# Tuning an antibody against the RNA polymerase omega subunit

The target is the omega subunit of DNA-directed RNA polymerase from Campylobacterales: MERLEERISRALKQVDNDRYVLAIAVGQRADELSKGAKPLLSQNTQKMKYTDIAIDEIASGLLKINGFTDKK

The starting binder is an antibody Fv: VH: QVQLVQSGAEVKKPGSSVKVSCKASGGTFSKYIFSWVRQAPGQGLEYLGWIKVISGLTKYNEKFKGRVTITADKSTSTAYMELSSLRSEDTAVYYCARGEYLRYQIYYPFEYWGQGTMVTVSS VL: DVVMTQSPLSLPVTLGQPASISCRSSQSLESLLSYGNLYWFQQRPGQSPRRLIYKISELDSGVPDRFSGSGSGTDFTLKISRVEAEDVGVYYCMQDLFAPYTFGQGTKLEIK

Computed backbone of the complex, before any changes:
Amino acid sequence: MERLEERISRALKQVDNDRYVLAIAVGQRADELSKGAKPLLSQNTQKMKYTDIAIDEIASGLLKINGFTDKK
Amino acid sequence: QVQLVQSGAEVKKPGSSVKVSCKASGGTFSKYIFSWVRQAPGQGLEYLGWIKVISGLTKYNEKFKGRVTITADKSTSTAYMELSSLRSEDTAVYYCARGEYLRYQIYYPFEYWGQGTMVTVSS
Amino acid sequence: DVVMTQSPLSLPVTLGQPASISCRSSQSLESLLSYGNLYWFQQRPGQSPRRLIYKISELDSGVPDRFSGSGSGTDFTLKISRVEAEDVGVYYCMQDLFAPYTFGQGTKLEIK
């Protein structure tokens, strides 16, 4: 199993190394998962914390992160 | 005015590779995401992947199993897509498209499209 | 992959009459991480695709206001209030929330 710091490093690359964006995205996705959203990972996620699922989804580039600010 | 001008049509044999270019004008090249889509004759649109020019980050449709490589050259304002191990089913028009990349990870793809490049794969 | 299903696939329309094209996604496109992950494209005969609508309902520059987009969740609609001859072509919806980006199969609009 990949170490947490390596997973976070891969996830950071997906958000241009912006730690603030990553923190918000992980929180938002974990919230979606806690409310019944389907995990996007191919592996069994039953024993994973929602935040760990979110980190791995983002690290694998499985969903779009778009919209903390207006587009003006 | 925004323009995406693609390289000319190509005829290729199975097993070879093709590299299509997409020269962009209008705006600052490094501010954009360039995406690649193909359309087989009489068929719909199929996404291949994209590149975020400023960072070099790429994302690929895994259907192609590493056969697609997307690059960008800031000095010539040109994006490239290379498809290797060509098969007859890769015969298609290949399009590049540009999407705006805004601050804080905001982007909307496919705003402007190139004219398309016909790639024919035949023995 | 998220499957985008368009209906109808063939749409003959009388000039000046309205047209409506449905697009349904196999998964909800609602997300806290990204809004408006549904797009519409027009491909006129012999031309490259053109983006008509982004963010579900936002018209691109130069697109006539007789075009409109709406929807949420899994169900989205493109409407043309009064079809003109220049509207002939194939219309595609697309989602970009989930990798890979996927297009609908297309709706061919023709004047009957």
């Amino acid at each position: 199993m990949e170490r947490l710091e390596e997973r976070i490093s891969r996830a950071l690359k997906q958000v241009d190394n912006d730690r603030y964006v990553l923190a918000i995205a992980v929180g938002q996705r974990a919230d979606e998962l806690s409310k019944g959203a389907k995990p996007l990972l191919s592996q069994n996620t039953q024993k994973m914390k929602y935040t760990d699922i979110a980190i791995d989804e983002i690290a694998s580039g499985l969903l779009k992160i778009n919209g903390f600010t207006d587009k003006k | 005015q925004v323009q995406l001008v693609q390289s000319g049509a190509e005829v290729k044999k199975p097993g070879s590779s093709v590299k299509v270019s997409c020269k962009a004008s209008g705006g600052t090249f490094s501010k954009y995401i360039f995406s690649w889509v193909r359309q087989a004759p009489g068929q719909g649109l199929e996404y291949l992947g994209w590149i975020k020019v400023i960072s070099g980050l790429t994302k690929y449709n895994e259907k192609f199993k590493g056969r697609v490589t997307i690059t960008a050259d800031k000095s010539t304002s040109t994006a490239y897509m290379e498809l290797s191990s060509l098969r007859s089913e890769d015969t298609a028009v290949y399009y590049c498209a540009r999407g705006e990349y805004l601050r804080y990870q905001i982007y909307y793809p496919f705003e402007y499209w190139g004219q398309g490049t016909m790639v024919t794969v035949s023995s | 992959d998220v499957v985008m299903t368009q209906s109808p696939l063939s749409l003959p329309v009388t000039l000046g009459q309205p047209a409506s094209i449905s697009c349904r996604s196999s998964q909800s496109l609602e997300s806290l991480l990204s809004y408006g992950n549904l797009y519409w494209f027009q491909q006129r005969p012999g031309q490259s695709p053109r983006r008509l609508i982004y963010k579900i309902s936002e018209l691109d520059s130069g697109v006539p206001d007789r075009f409109s987009g709406s929807g949420s969740g899994t169900d989205f609609t493109l409407k043309i209030s009064r079809v003109e001859a220049e509207d002939v072509g194939v219309y595609y919806c697309m989602q970009d929330l989930f990798a890979p980006y996927t297009f609908g199969q297309g709706t061919k609009l023709e004047i009957k």

The site combines a helical face of the target, including A25, Q28, R29 and E32, a loop running from G61 through K64 and onward, and a patch around Q14 and D16. At the start, light CDR1 lies against the helix, light CDR3 and heavy CDR3 meet the loop, and heavy CDR2 and CDR3 reach the D16 patch.

Antibody residues are always marked heavy or light, and all others belong to the target. Numbering runs sequentially along each chain, without an antibody numbering scheme. Each round mutates the working design, meaning the best so far, and is judged against it. All structures and effects on binding are computed predictions, not measurements.

## Between the helix and the loop

Round 1 tries light L33F. The leucine nestles among target A25, Q28, R29, L63 and I65, while its backbone hydrogen-bonds to that of N66. Predicted binding is weaker, and the model cannot place the antibody reliably. A rigid aromatic ring may be too bulky for this recess.

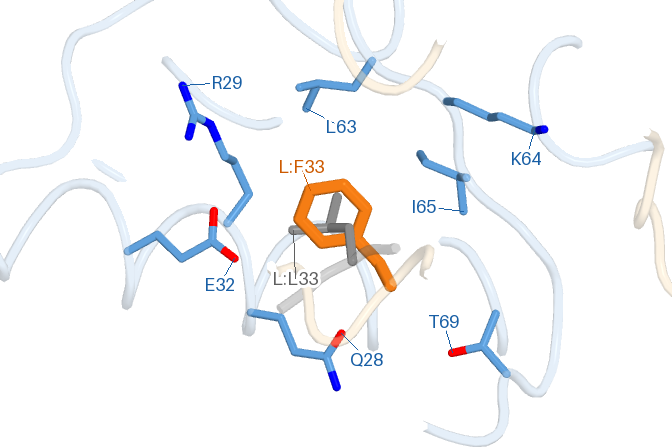
Light L33F near target Q28, R29, L63 and I65, with the old side chain in gray, the new one in orange and target residues in blue. These views use one predicted model apiece and draw its polar contacts as dashes; the discussion ignores those that don't recur across predictions.

Round 2 replaces the same leucine, between the same helix and loop residues, with light L33V. The modelled interface improves, and the mutation enters the working design. Valine keeps all of leucine's partners, including the backbone bond to N66, so the contacts alone do not explain the gain. Perhaps a shorter, branched side chain fills the space with less strain.

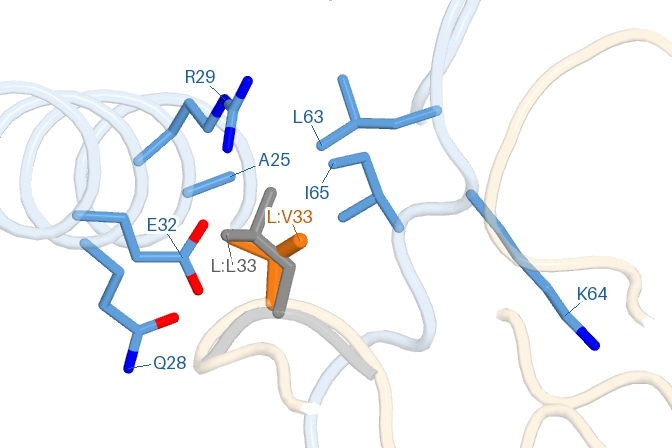
Light L33V among target A25, Q28, R29, L63 and I65.

## The CDR3 loops

Round 3 combines heavy I106K + light F98M. The isoleucine only grazes target N66, F68 and T69, and the phenylalanine rests on L40. Predicted binding is about the same, so neither mutation is kept. The lysine now meets G67 and the methionine still covers L40. Nearby, light L97 picks up L63, while heavy Y107 stops leaning on K64. These small exchanges may simply balance out.

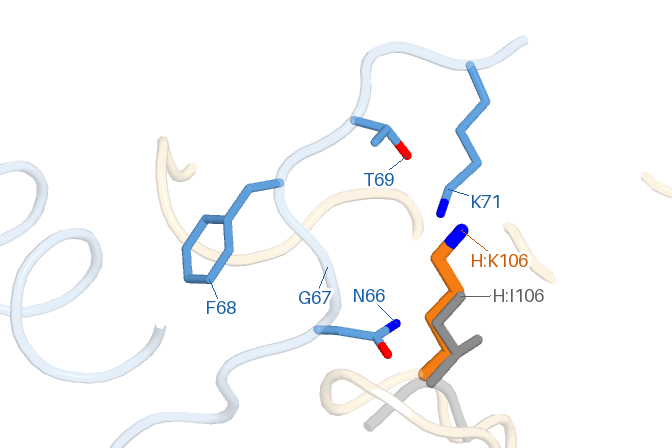
Heavy I106K beside target N66, G67, F68 and T69.

Round 4 makes light D96S, changing an aspartate that sits against target K64 and forms a salt bridge with it. The modelled interface deteriorates sharply, leaving no trustworthy arrangement of the complex. Serine is shorter and neutral, and probably leaves the lysine's positive charge without an adequate partner.

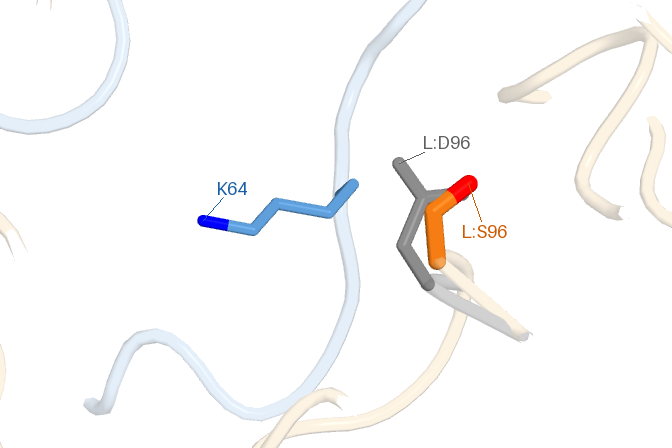
Light D96S opposite target K64.

Round 5 tests heavy Q105S. In the working design, this glutamine touches target V15 and V21 and hydrogen-bonds to the V15 backbone. The modelled interface holds level, and glutamine stays. Serine still touches V15 but gives up the hydrogen bond and V21, which suggests that the longer reach adds little here.

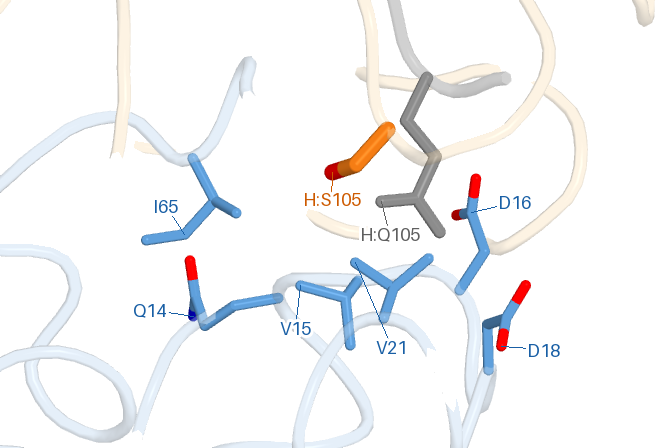
Heavy Q105S near target V15, D16 and V21.

## Around target E32 and Q14

Round 6 introduces light S31K at a serine that hydrogen-bonds to target E32. The variant is expected to be a far weaker binder, and no dependable binding geometry emerges. Lysine facing glutamate looks attractive on paper, but a long side chain may not fit where a short one already reaches its partner. The positive charge of nearby R29 could add to the trouble.

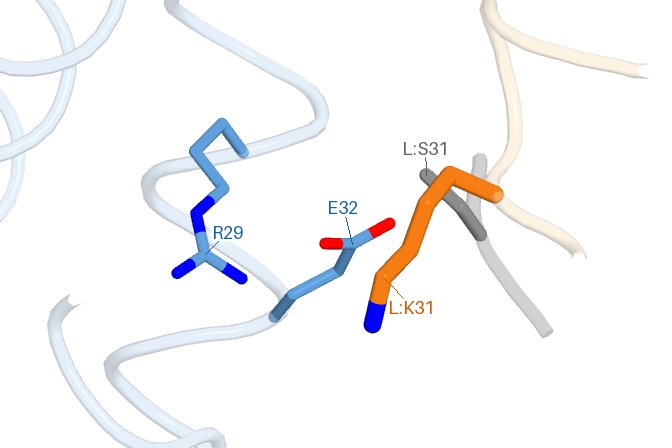
Light S31K beside target R29 and E32.

Round 7 swaps that serine, with its bond to E32, for arginine: light S31R. Predicted binding is much weaker. The arginine does form a salt bridge with E32 and lies against Q28, but it also comes close to the like-charged R29, and the antibody shifts on the target.

New contacts appear, from heavy Y104 to D16, heavy Q105 to Q14 and light Q27 to R29. Meanwhile heavy K52 loses its salt bridge to D16, and heavy L57 and heavy K59 let go of Q14. Making room for one new salt bridge seems to cost more elsewhere than it earns.

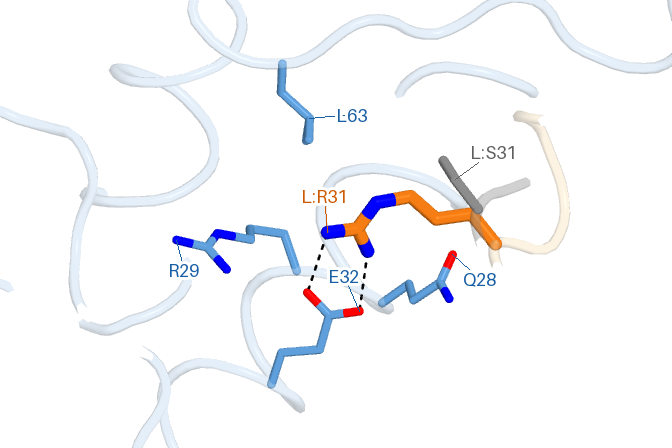
Light S31R with target Q28, R29, E32 and L63, with the old binder overlaid on the new pose.

Round 8 turns to heavy L57S, where the leucine lies against target Q14. The modelled interface deteriorates. Serine makes only a glancing contact with K13. The leucine probably supplies useful nonpolar cover, since even a polar residue like glutamine has a carbon stem to rest on.

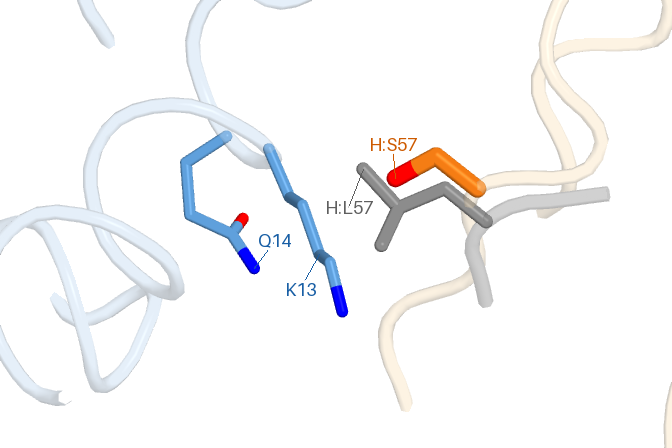
Heavy L57S next to target K13 and Q14.

## Light CDR3 and target K64

Round 9 pairs heavy Y108P + light L97I. The tyrosine just brushes target K64, N66 and T69, while the leucine shares a backbone hydrogen bond with K64. Predicted binding falls steeply, and the model finds no convincing placement. Proline restricts the backbone and isoleucine branches close to it, so either could distort a CDR3 loop. This round cannot separate their effects.

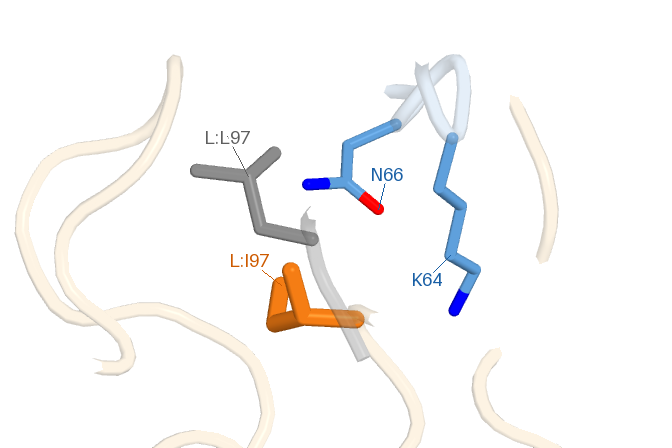
Light L97I near target K64 and N66.

Round 10 applies light D96W to the aspartate that pairs with target K64. This design is expected to be a much weaker binder, and its position on the target is uncertain. Tryptophan adds bulk, but small serine also fared badly here. The shared loss of negative charge is the simplest explanation.

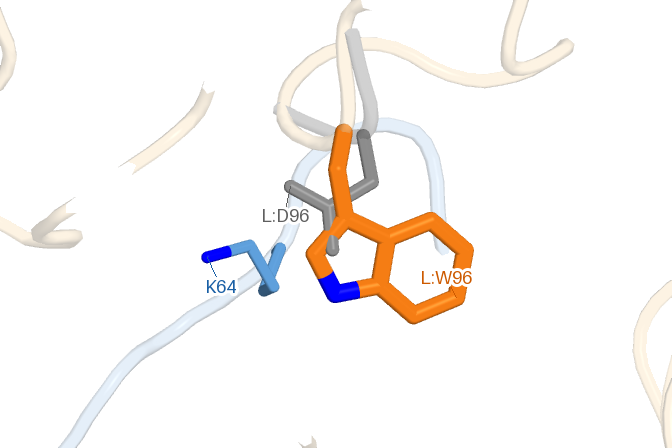
Light D96W facing target K64.

## Along light CDR1

Round 11 brings light S31E + light S34Q. The first serine hydrogen-bonds to target E32, and the second touches K64. The modelled interface deteriorates severely, with no reliable structure to inspect. Glutamate could repel E32, and both replacements lengthen small side chains, though neither can be singled out as the cause.

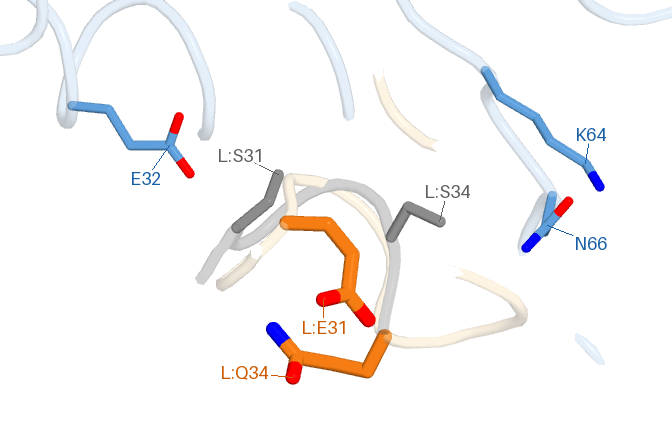
Light S31E + light S34Q with target E32, K64 and N66.

Round 12 tries light S31G, removing the side chain that bonds to target E32. Predicted binding is weaker, though less drastically than with lysine or arginine. Glycine hardly reaches E32, and light V33 gains a backbone hydrogen bond to that residue while losing touch with A25. Small size alone is apparently insufficient, and serine's hydroxyl likely matters too.

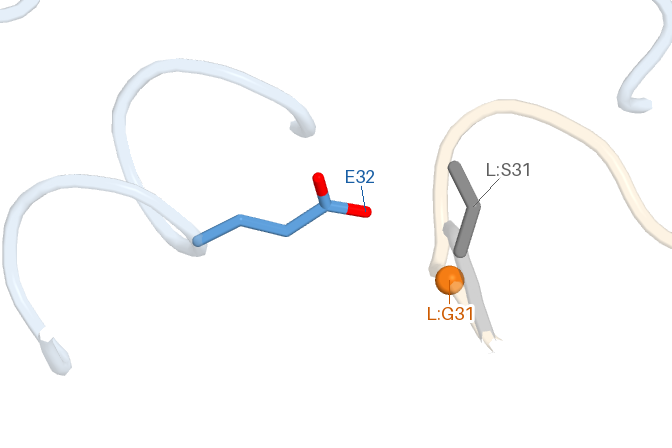
Light S31G beside target E32.

Round 13 combines heavy K59L + light V33P. The lysine hydrogen-bonds to target Q14, and the valine fills the recess formed by A25, Q28, R29, L63 and I65. The result is expected to be a weaker binder, so the working design still carries only light L33V.

The new leucine rests on G61 and makes no bond to Q14. Proline keeps A25, I65 and the N66 backbone bond, and adds F68 and a backbone bond with G67, but it loses Q28, R29 and L63. Light S34 and light Y35 also gain hydrogen bonds to the target loop. These additions may not make up for the lost packing or the lost Q14 bond, and either mutation could be responsible.

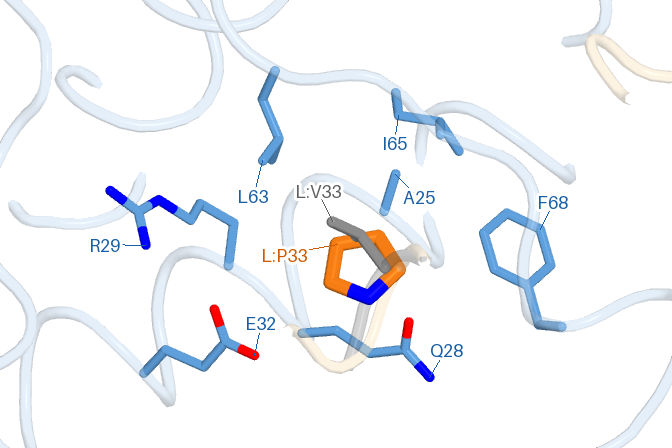
Light V33P among target A25, Q28, R29, L63, I65 and F68.

Round 14 tests light L32Q + light Y35K. The leucine lies against target Q28 and E32, with backbone hydrogen bonds to E32 and K71, while the tyrosine skims N66. Predicted binding is stronger, and both mutations join the working design.

Glutamine keeps the Q28 contact and the backbone bond to E32, and adds a hydrogen bond to D31. The lysine remains at the fringe of N66. An amide plausibly suits this polar stretch of helix better than leucine does, but the lysine could also contribute through its charge or the shape of the loop, so the gain belongs to the pair.

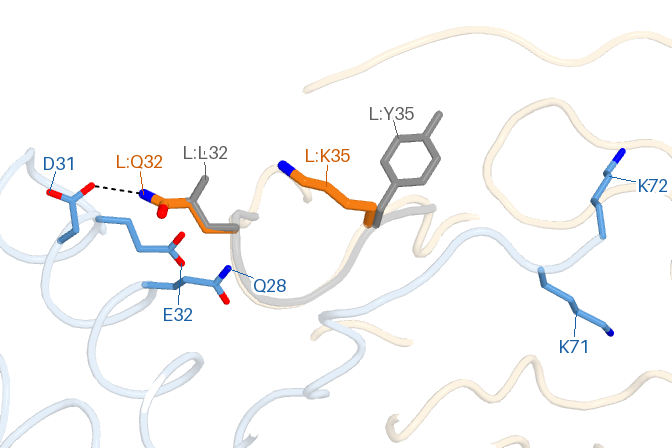
Light L32Q + light Y35K near target Q28, D31, E32 and K71.

## Heavy CDR3 and the target's aspartates

Round 15 makes heavy Y101R, replacing a tyrosine that touches target D16 and hydrogen-bonds to it. The modelled interface improves, and the mutation is carried forward. Curiously, the arginine has no lasting contact with the target. Elsewhere, heavy Q105 gains a backbone hydrogen bond with G67, and heavy Y107 no longer rests on K64. The benefit may be indirect, through a resettled loop or longer-range attraction to D16 and D18.

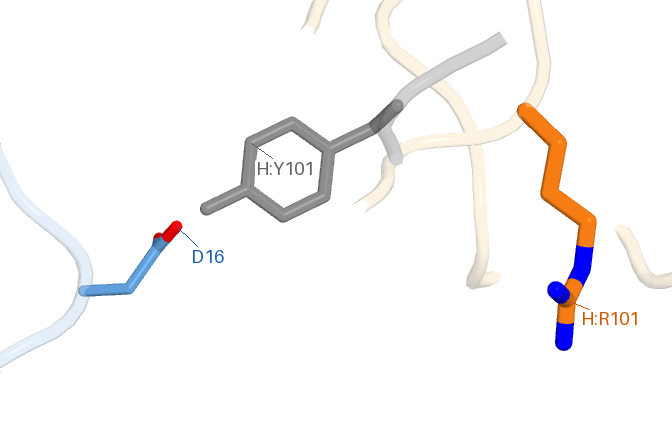
Heavy Y101R with target D16.

Round 16 tries heavy Y104R, at a tyrosine that leans on target V21. Predicted binding is essentially unchanged, and the tyrosine is retained. Arginine forms a salt bridge with D18, but its V21 contact goes, as does the backbone bond between heavy Q105 and G67. The gain and the losses appear to cancel.

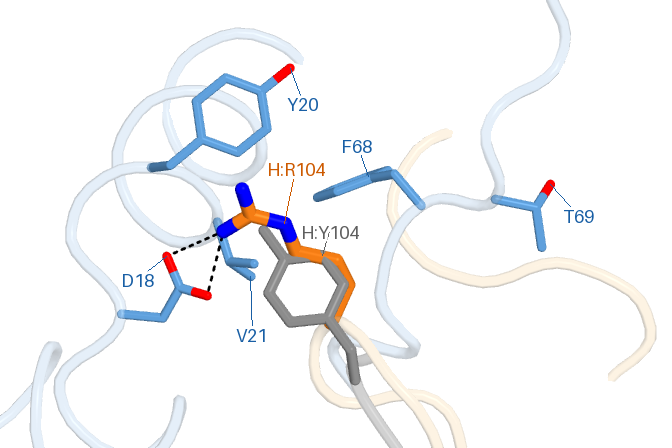
Heavy Y104R near target D18, Y20 and V21.

## The whole interface

The best design is the one from round 15, carrying heavy Y101R + light L32Q + light L33V + light Y35K. Its interface is modelled with confidence, and it is expected to be a far stronger binder than the starting antibody.

Its sequence is: VH: QVQLVQSGAEVKKPGSSVKVSCKASGGTFSKYIFSWVRQAPGQGLEYLGWIKVISGLTKYNEKFKGRVTITADKSTSTAYMELSSLRSEDTAVYYCARGERLRYQIYYPFEYWGQGTMVTVSS VL: DVVMTQSPLSLPVTLGQPASISCRSSQSLESQVSKGNLYWFQQRPGQSPRRLIYKISELDSGVPDRFSGSGSGTDFTLKISRVEAEDVGVYYCMQDLFAPYTFGQGTKLEIK

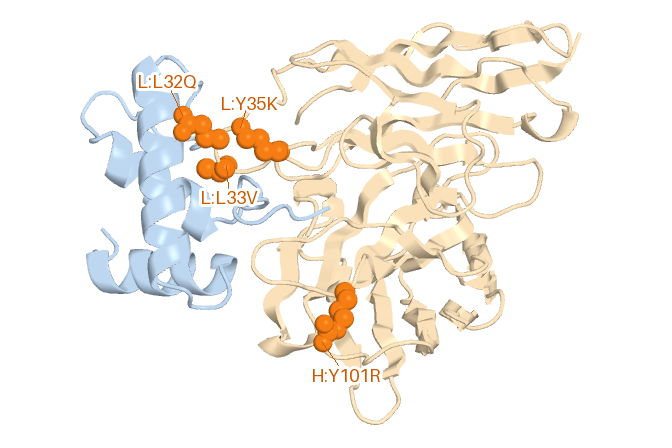
The final complex, with the target in pale blue, the binder in pale orange and the side chains that differ from the start as orange spheres.

## What this target wants

The predictions favor a binder that holds target K64 by both side chain and backbone. Light D96 supplies the negative charge, light Y39 adds a hydrogen bond, and light L97, light A99 and heavy Y107 make backbone hydrogen bonds along the surrounding loop.

Against the helix, they favor a small hydrogen-bonding serine at light 31 and a compact, nonpolar valine at light 33. Glutamine at light 32, reaching target D31, is favored in combination with lysine at light 35.

On the heavy chain, the models prefer leucine to serine at heavy 57, against target Q14, and the best design retains the salt bridge from heavy K52 to D16. Arginine is preferred to tyrosine at heavy 101 despite having no steady partner. Heavy 104, heavy 105, and heavy 106 together with light 98 tolerate the mutations tried.

The predictions argue against removing the charge at light 96, putting a long charged residue or glycine at light 31, and placing an aromatic ring at light 33. Prolines at light 33 and heavy 108 also deserve caution, although each is tested only alongside another mutation.